# Reading nanobody mutations against a GIY-YIG nuclease

The target is a GIY-YIG nuclease superfamily protein from Candidatus Lokiarchaeota: MPLYYVYILKCENIKNGNVSLYTGSTQDLMKRFEQHRKGVGGAKYTRGKKLELVYFETHLTRSDVMKREYEIKSYTSSKKWEIVDEFQKKMEDSKSK

The starting nanobody binder, numbered sequentially along its chain: QVQLQESGGGLVQAGGSLRLSCAASGSVTSNNIVGWYRQAPGKEREFVAAIILGRYPIYADSVKGRFTISRDNAKNTVYLQMNSLKPEDTAVYYCAVLGFYPPNGLYWGQGTQVTVSS

Structure prediction before any mutation:
Amino acid sequence: MPLYYVYILKCENIKNGNVSLYTGSTQDLMKRFEQHRKGVGGAKYTRGKKLELVYFETHLTRSDVMKREYEIKSYTSSKKWEIVDEFQKKMEDSKSK
Amino acid sequence: QVQLQESGGGLVQAGGSLRLSCAASGSVTSNNIVGWYRQAPGKEREFVAAIILGRYPIYADSVKGRFTISRDNAKNTVYLQMNSLKPEDTAVYYCAVLGFYPPNGLYWGQGTQVTVSS
């Protein structure tokens, strides 16, 4: 079964240190992250910024991942940071030594 | 900083087997996506296999049934068992880690050459 990812990048403007969040979706998360770093494949917003992948979730269908992507994109910055922080906390709590 | 070291590449006859290893610094193989990509001369780097959060293997169609990704948590190492090798599998194989929890980011190894002769 193919997996679809919705993800959030933390984007830092190198010149002024401003931080923003970018939401996207893909079937290949590593390839998509590399496209963002290189500024190719339609990755205009993230071009020239320091990028961290800070959130992802998986979906089994394109319809579900597109619906979720739209939902997250409609969130305020504060709401996006809330789900990022919860995800990060879960990853920290489940970390194996 | 995550450091990745691939090993196990080499020259093998068609139909043969190789096992690639990717040793990682720190505890990065359980809370990340760890994958293998390959690049043949003159071609784009392509996805081969990945293991998601140390649990869920996924494979490119071209290697499904021949390659197996696995990991050893105690050694912080991910393996790619490559069976029934074909000349078209000839490439530099790269290990990659995509982290969502510090250390975040995409990290690549230096690559290991796999050459499959007929």

All structures and binding effects here are computed estimates, not measurements.

## 1. Position 31

The binder's N31, in CDR1, grazes target M91, S94 and K95. Is N to T at position 31 likely to strengthen binding?

No, it is probably neutral, so the parent stays. Threonine rests against target S94 and K95, suggesting that either small polar residue suits this spot.

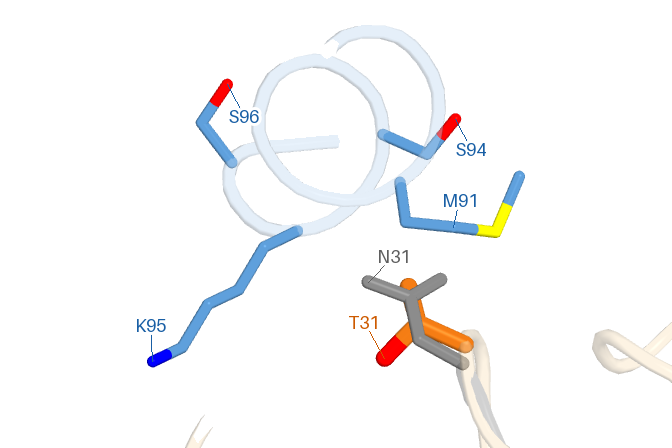
N to T at position 31 near target M91, S94 and K95, with the old side chain gray, the new one orange and the target blue. The close-ups each come from a single predicted structure, whose polar contacts are dashed; the discussion ignores those that don't recur across predictions.

## 2. Position 99

In CDR3, G99 only brushes target L53. Would swapping the parent for the mutant with G to E at position 99 improve binding?

Yes, an improvement is predicted, and this mutant becomes the parent. Glutamate makes no lasting target contact, but binder N31 and L53 now meet target M91. Replacing flexible glycine may steady the loop.

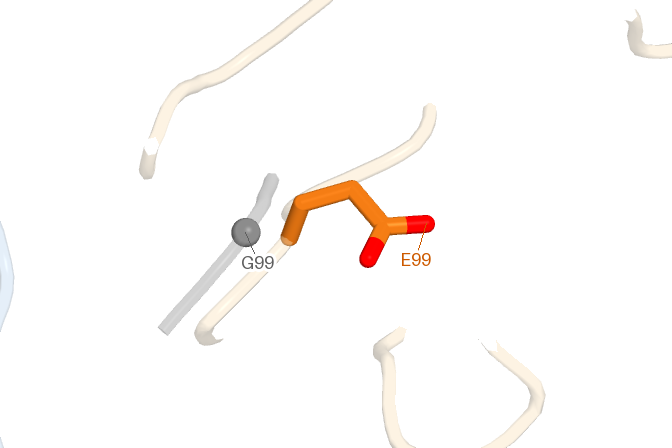
G to E at position 99, with no target residue close enough to draw.

## 3. Position 100

CDR3's F100 lies against target L53, F56, F87 and M91. What does F to Y at position 100 do to the interaction?

It is predicted to loosen it drastically, leaving no reliable pose, and is dropped. This greasy pocket may have neither room nor a partner for the added hydroxyl.

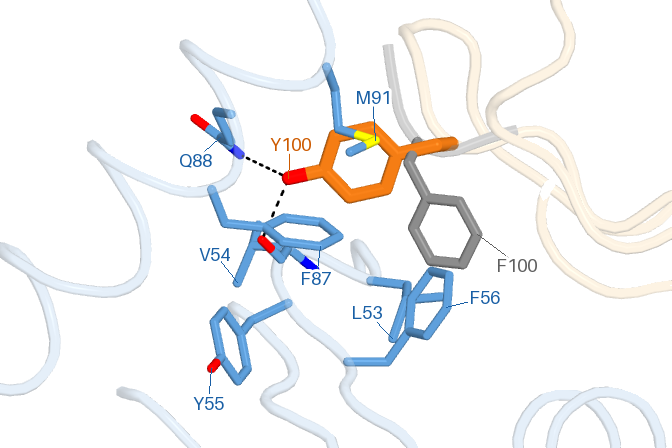
F to Y at position 100 near target L53, F56, F87 and M91.

## 4. Positions 33, 52, 101 and 106

The binder's I33 touches target M30 and F56; I52 touches Y5 and F56; Y101 touches E92 and K95; and L106 touches M30, F33 and E34. Does combining I to L at position 33, I to M at 52, Y to W at 101 and L to Q at 106 hurt binding?

Yes, predicted binding suffers badly, so the parent stays. No convincing complex emerges, and no single mutation can be blamed.

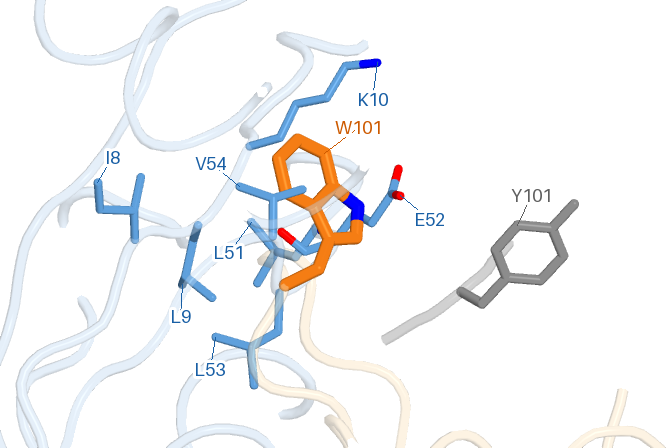
Y to W at position 101, overlaid on the parent's pose near target L51, E52, L53 and V54.

## 5. Position 100

The parent still has F100 against target L53, F56, F87 and M91. Is F to V at position 100 likely to strengthen binding?

Yes, likely, and the mutation is kept. Valine touches target F56 and F87, and its backbone hydrogen-bonds to Q88. Binder P103 also reaches target E52 and V54, so a smaller nonpolar residue may let CDR3 settle differently.

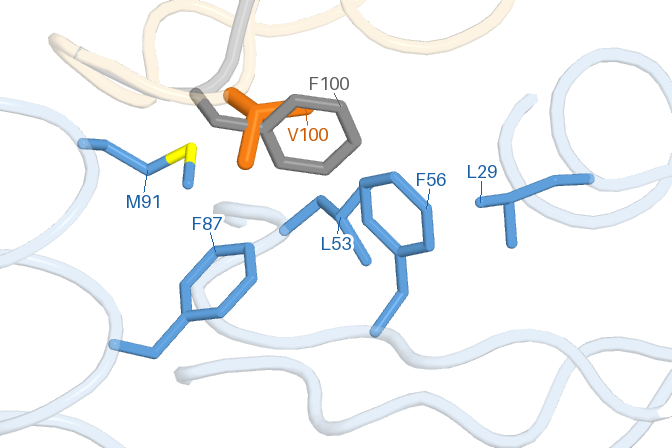
F to V at position 100 near target L53, F56 and F87.

## 6. Position 105

G105, in CDR3, skims target F33. Would the mutant with G to D at position 105 be an upgrade?

No, a major setback is predicted, and it is discarded. Aspartate finds no steady partner, and binder P103 loses target E52 and V54. The loop may need glycine's small size or backbone freedom.

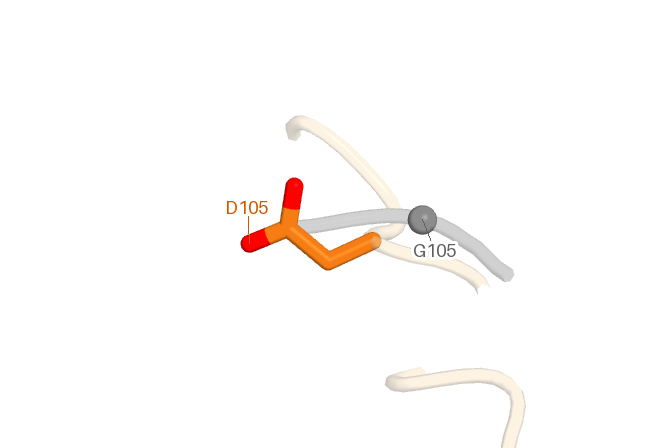
G to D at position 105, with the parent overlaid on the new pose and no target residue close enough to draw.

## 7. Positions 31, 98, 101 and 105

The binder's N31 meets target M91, S94 and K95; L98 meets L29, M30, F33 and L53; Y101 meets M91 and E92; and G105 skims F33. What happens with N to G at position 31, L to F at 98, Y to E at 101 and G to E at 105?

The modelled interaction loosens severely, with no dependable pose, and the parent stays. Another acid at 105 is a suspect, though any of the mutations could contribute.

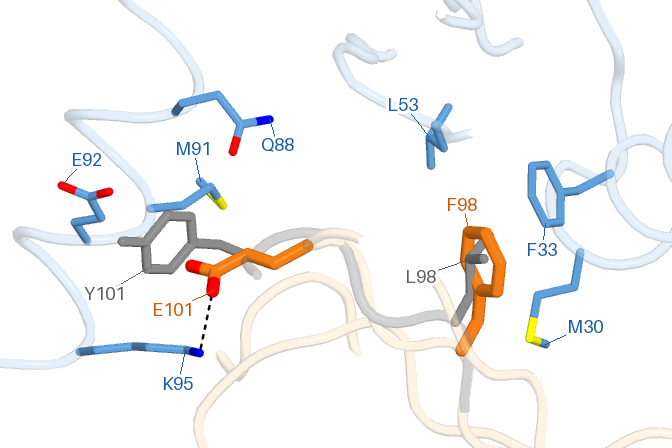
L to F at position 98 and Y to E at 101 near target M30, F33, M91 and E92.

## 8. Position 103

CDR3's P103 rests on target E52 and V54. Does P to N at position 103 hurt binding?

Yes, predicted binding suffers greatly, so proline stays. Asparagine holds no steady contact, and binder V100 loses its backbone bond to target Q88. This stretch of target strand seems to prefer a nonpolar neighbor.

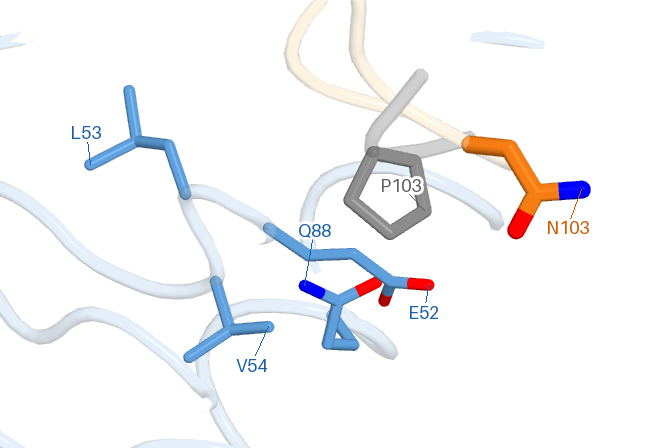
P to N at position 103 near target E52, L53 and V54.

## 9. Positions 53, 58, 96 and 98

The binder's L53 contacts target F56 and M91; I58 contacts L3; A96 contacts M30; and L98 contacts L29, M30, F33 and L53. Are L to F at position 53, I to L at 58, A to M at 96 and L to H at 98 together likely to strengthen binding?

No, they probably weaken it sharply, and none is kept. No trustworthy pose remains. Crowding or added polarity around target M30 is a possible, untested cause.

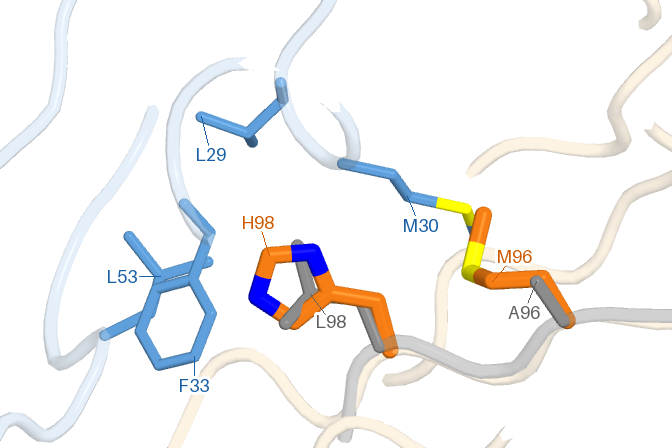
L to H at position 98 and A to M at 96, overlaid on the parent's pose near target L29, M30 and F33.

## 10. Position 102

P102, in CDR3, makes glancing contact with target K95. Would the mutant with P to A at position 102 improve on the parent?

Yes, it is a predicted improvement and takes over. Alanine only brushes target L51 and E52, but binder Y101 now forms a backbone-to-backbone hydrogen bond with target L53. Removing the rigid proline may let the loop align with that strand.

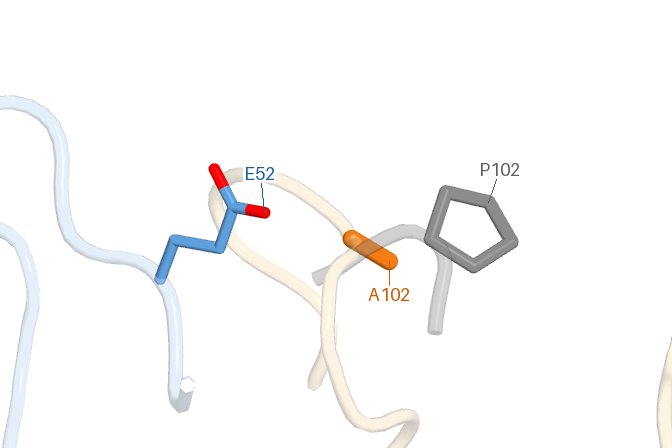
P to A at position 102 near target E52, with the parent overlaid on the new pose.

## 11. Position 104

CDR3's N104 hydrogen-bonds to target R37 and pairs with the backbone of target L51. What does N to D at position 104 do?

Nothing notable: the predicted interaction holds, and the parent stays. Aspartate keeps the backbone pairing and forms a salt bridge with R37, which may only offset the cost of shedding water from its charge.

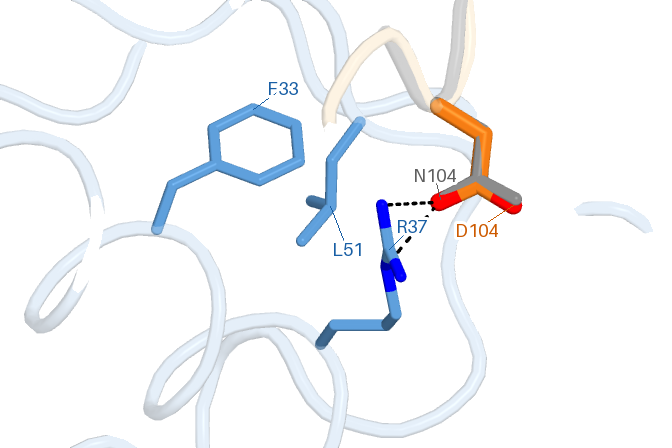
N to D at position 104 near target F33, R37 and L51.

## 12. Position 101

The binder's Y101 now lies against target V54, F87 and Q88, with hydrogen bonds to the backbones of V54, V84, Q88 and L53. Does Y to F at position 101 hurt binding?

No, it is predicted to help, and is carried forward. Phenylalanine keeps the packing and the backbone pairing with target L53, and also leans on V84. The hydroxyl's bonds may not have repaid its burial in a largely nonpolar site.

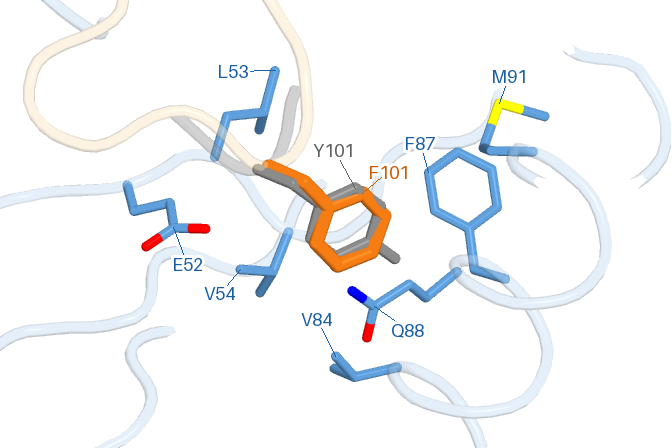
Y to F at position 101 near target V54, V84, F87 and Q88.

## 13. Position 106

CDR3's L106 sits against target M30, F33, E34 and R37. Is L to V at position 106 likely to strengthen binding?

No, it probably weakens it, so leucine stays. Valine touches the same helix residues, but binder N104 loses its bond to target R37. The shorter side chain may fit less snugly.

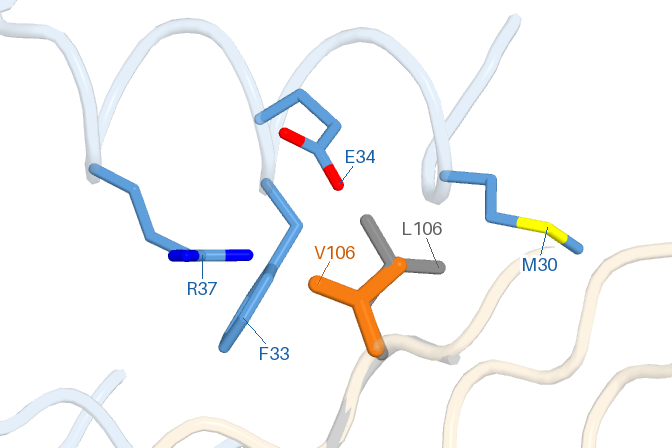
L to V at position 106 near target M30, F33, E34 and R37.

## 14. Positions 53, 58, 100 and 103

The binder's L53 touches target F56 and M91; I58 touches L3; V100 touches L53, V54, F56 and F87; and P103 touches K50 and E52. Would L to P at position 53, I to V at 58, V to L at 100 and P to V at 103 improve on the parent?

Yes, an improvement is predicted, making this the new parent. Binder P53 keeps target F56, V58 grazes L3 and Y5, L100 reaches M91, and V103 keeps K50 and E52. Binder R55 also gains a hydrogen bond to target T58. Packing may be better, but no one mutation can be credited.

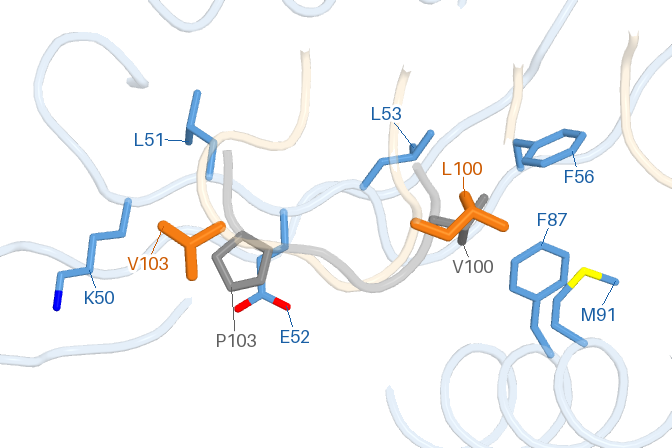
V to L at position 100 and P to V at 103 near target K50, E52, F56 and F87.

## 15. Positions 33, 53, 105 and 106

The binder's I33 meets target M30 and F56; P53 meets F56; G105 skims F33 and L51; and L106 meets M30, F33, E34 and R37. What follows from I to Y at position 33, P to Y at 53, G to R at 105 and L to F at 106?

The predicted interaction loosens dramatically, with no credible pose, and the mutant is set aside. Every replacement is larger, so collective crowding is plausible.

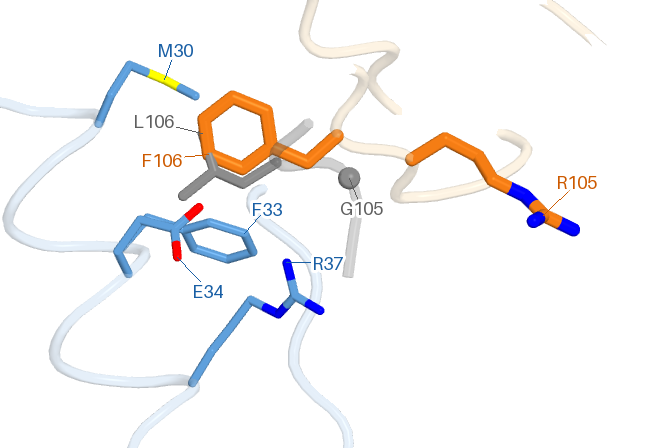
L to F at position 106 and G to R at 105 near target M30, F33, E34 and R37.

## 16. Position 32

N32, in CDR1, has no lasting target contact. Does N to S at position 32 hurt binding?

No, it is predicted to be essentially neutral, and the parent stays. Serine also makes no steady contact, which probably explains the tolerance, although binder N31 gains a bond to target S94.

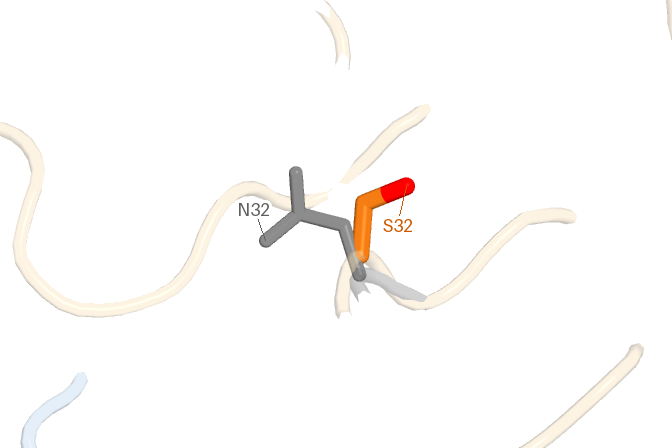
N to S at position 32, with no target residue close enough to draw.

## What this target wants

The best design is mutant 14, with a confidently modelled interface and far better predicted binding than the start: QVQLQESGGGLVQAGGSLRLSCAASGSVTSNNIVGWYRQAPGKEREFVAAIIPGRYPVYADSVKGRFTISRDNAKNTVYLQMNSLKPEDTAVYYCAVLELFAVNGLYWGQGTQVTVSS

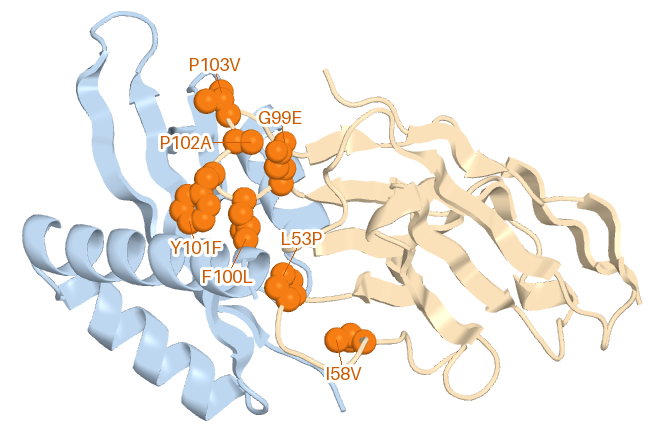
The final complex, with the target pale blue, the binder pale orange and side chains that differ from the start as orange spheres.

The predictions favor a largely nonpolar CDR3. Binder L98 and L106 cover the target helix around M30 and F33. An aliphatic residue at 100 suits the pocket at target F56 and F87, with phenylalanine at 101 beside it. Glutamate at 99 and alanine at 102 seem to help through loop shape, and the backbones at 101 and 104 pair with target L53 and L51. Position 103 appears to want a compact nonpolar residue, and 105 a glycine.

Around this core, binder I33, I52 and P53 meet target F56, while framework Y37 bonds to target D28, and R45 and W108 to target E34. None of these is tested alone.

The predictions argue against tyrosine at 100, asparagine at 103, aspartate at 105, valine at 106 and several bulky replacements at once. Conservative polar swaps at 31, 32 and 104 are expected to change little.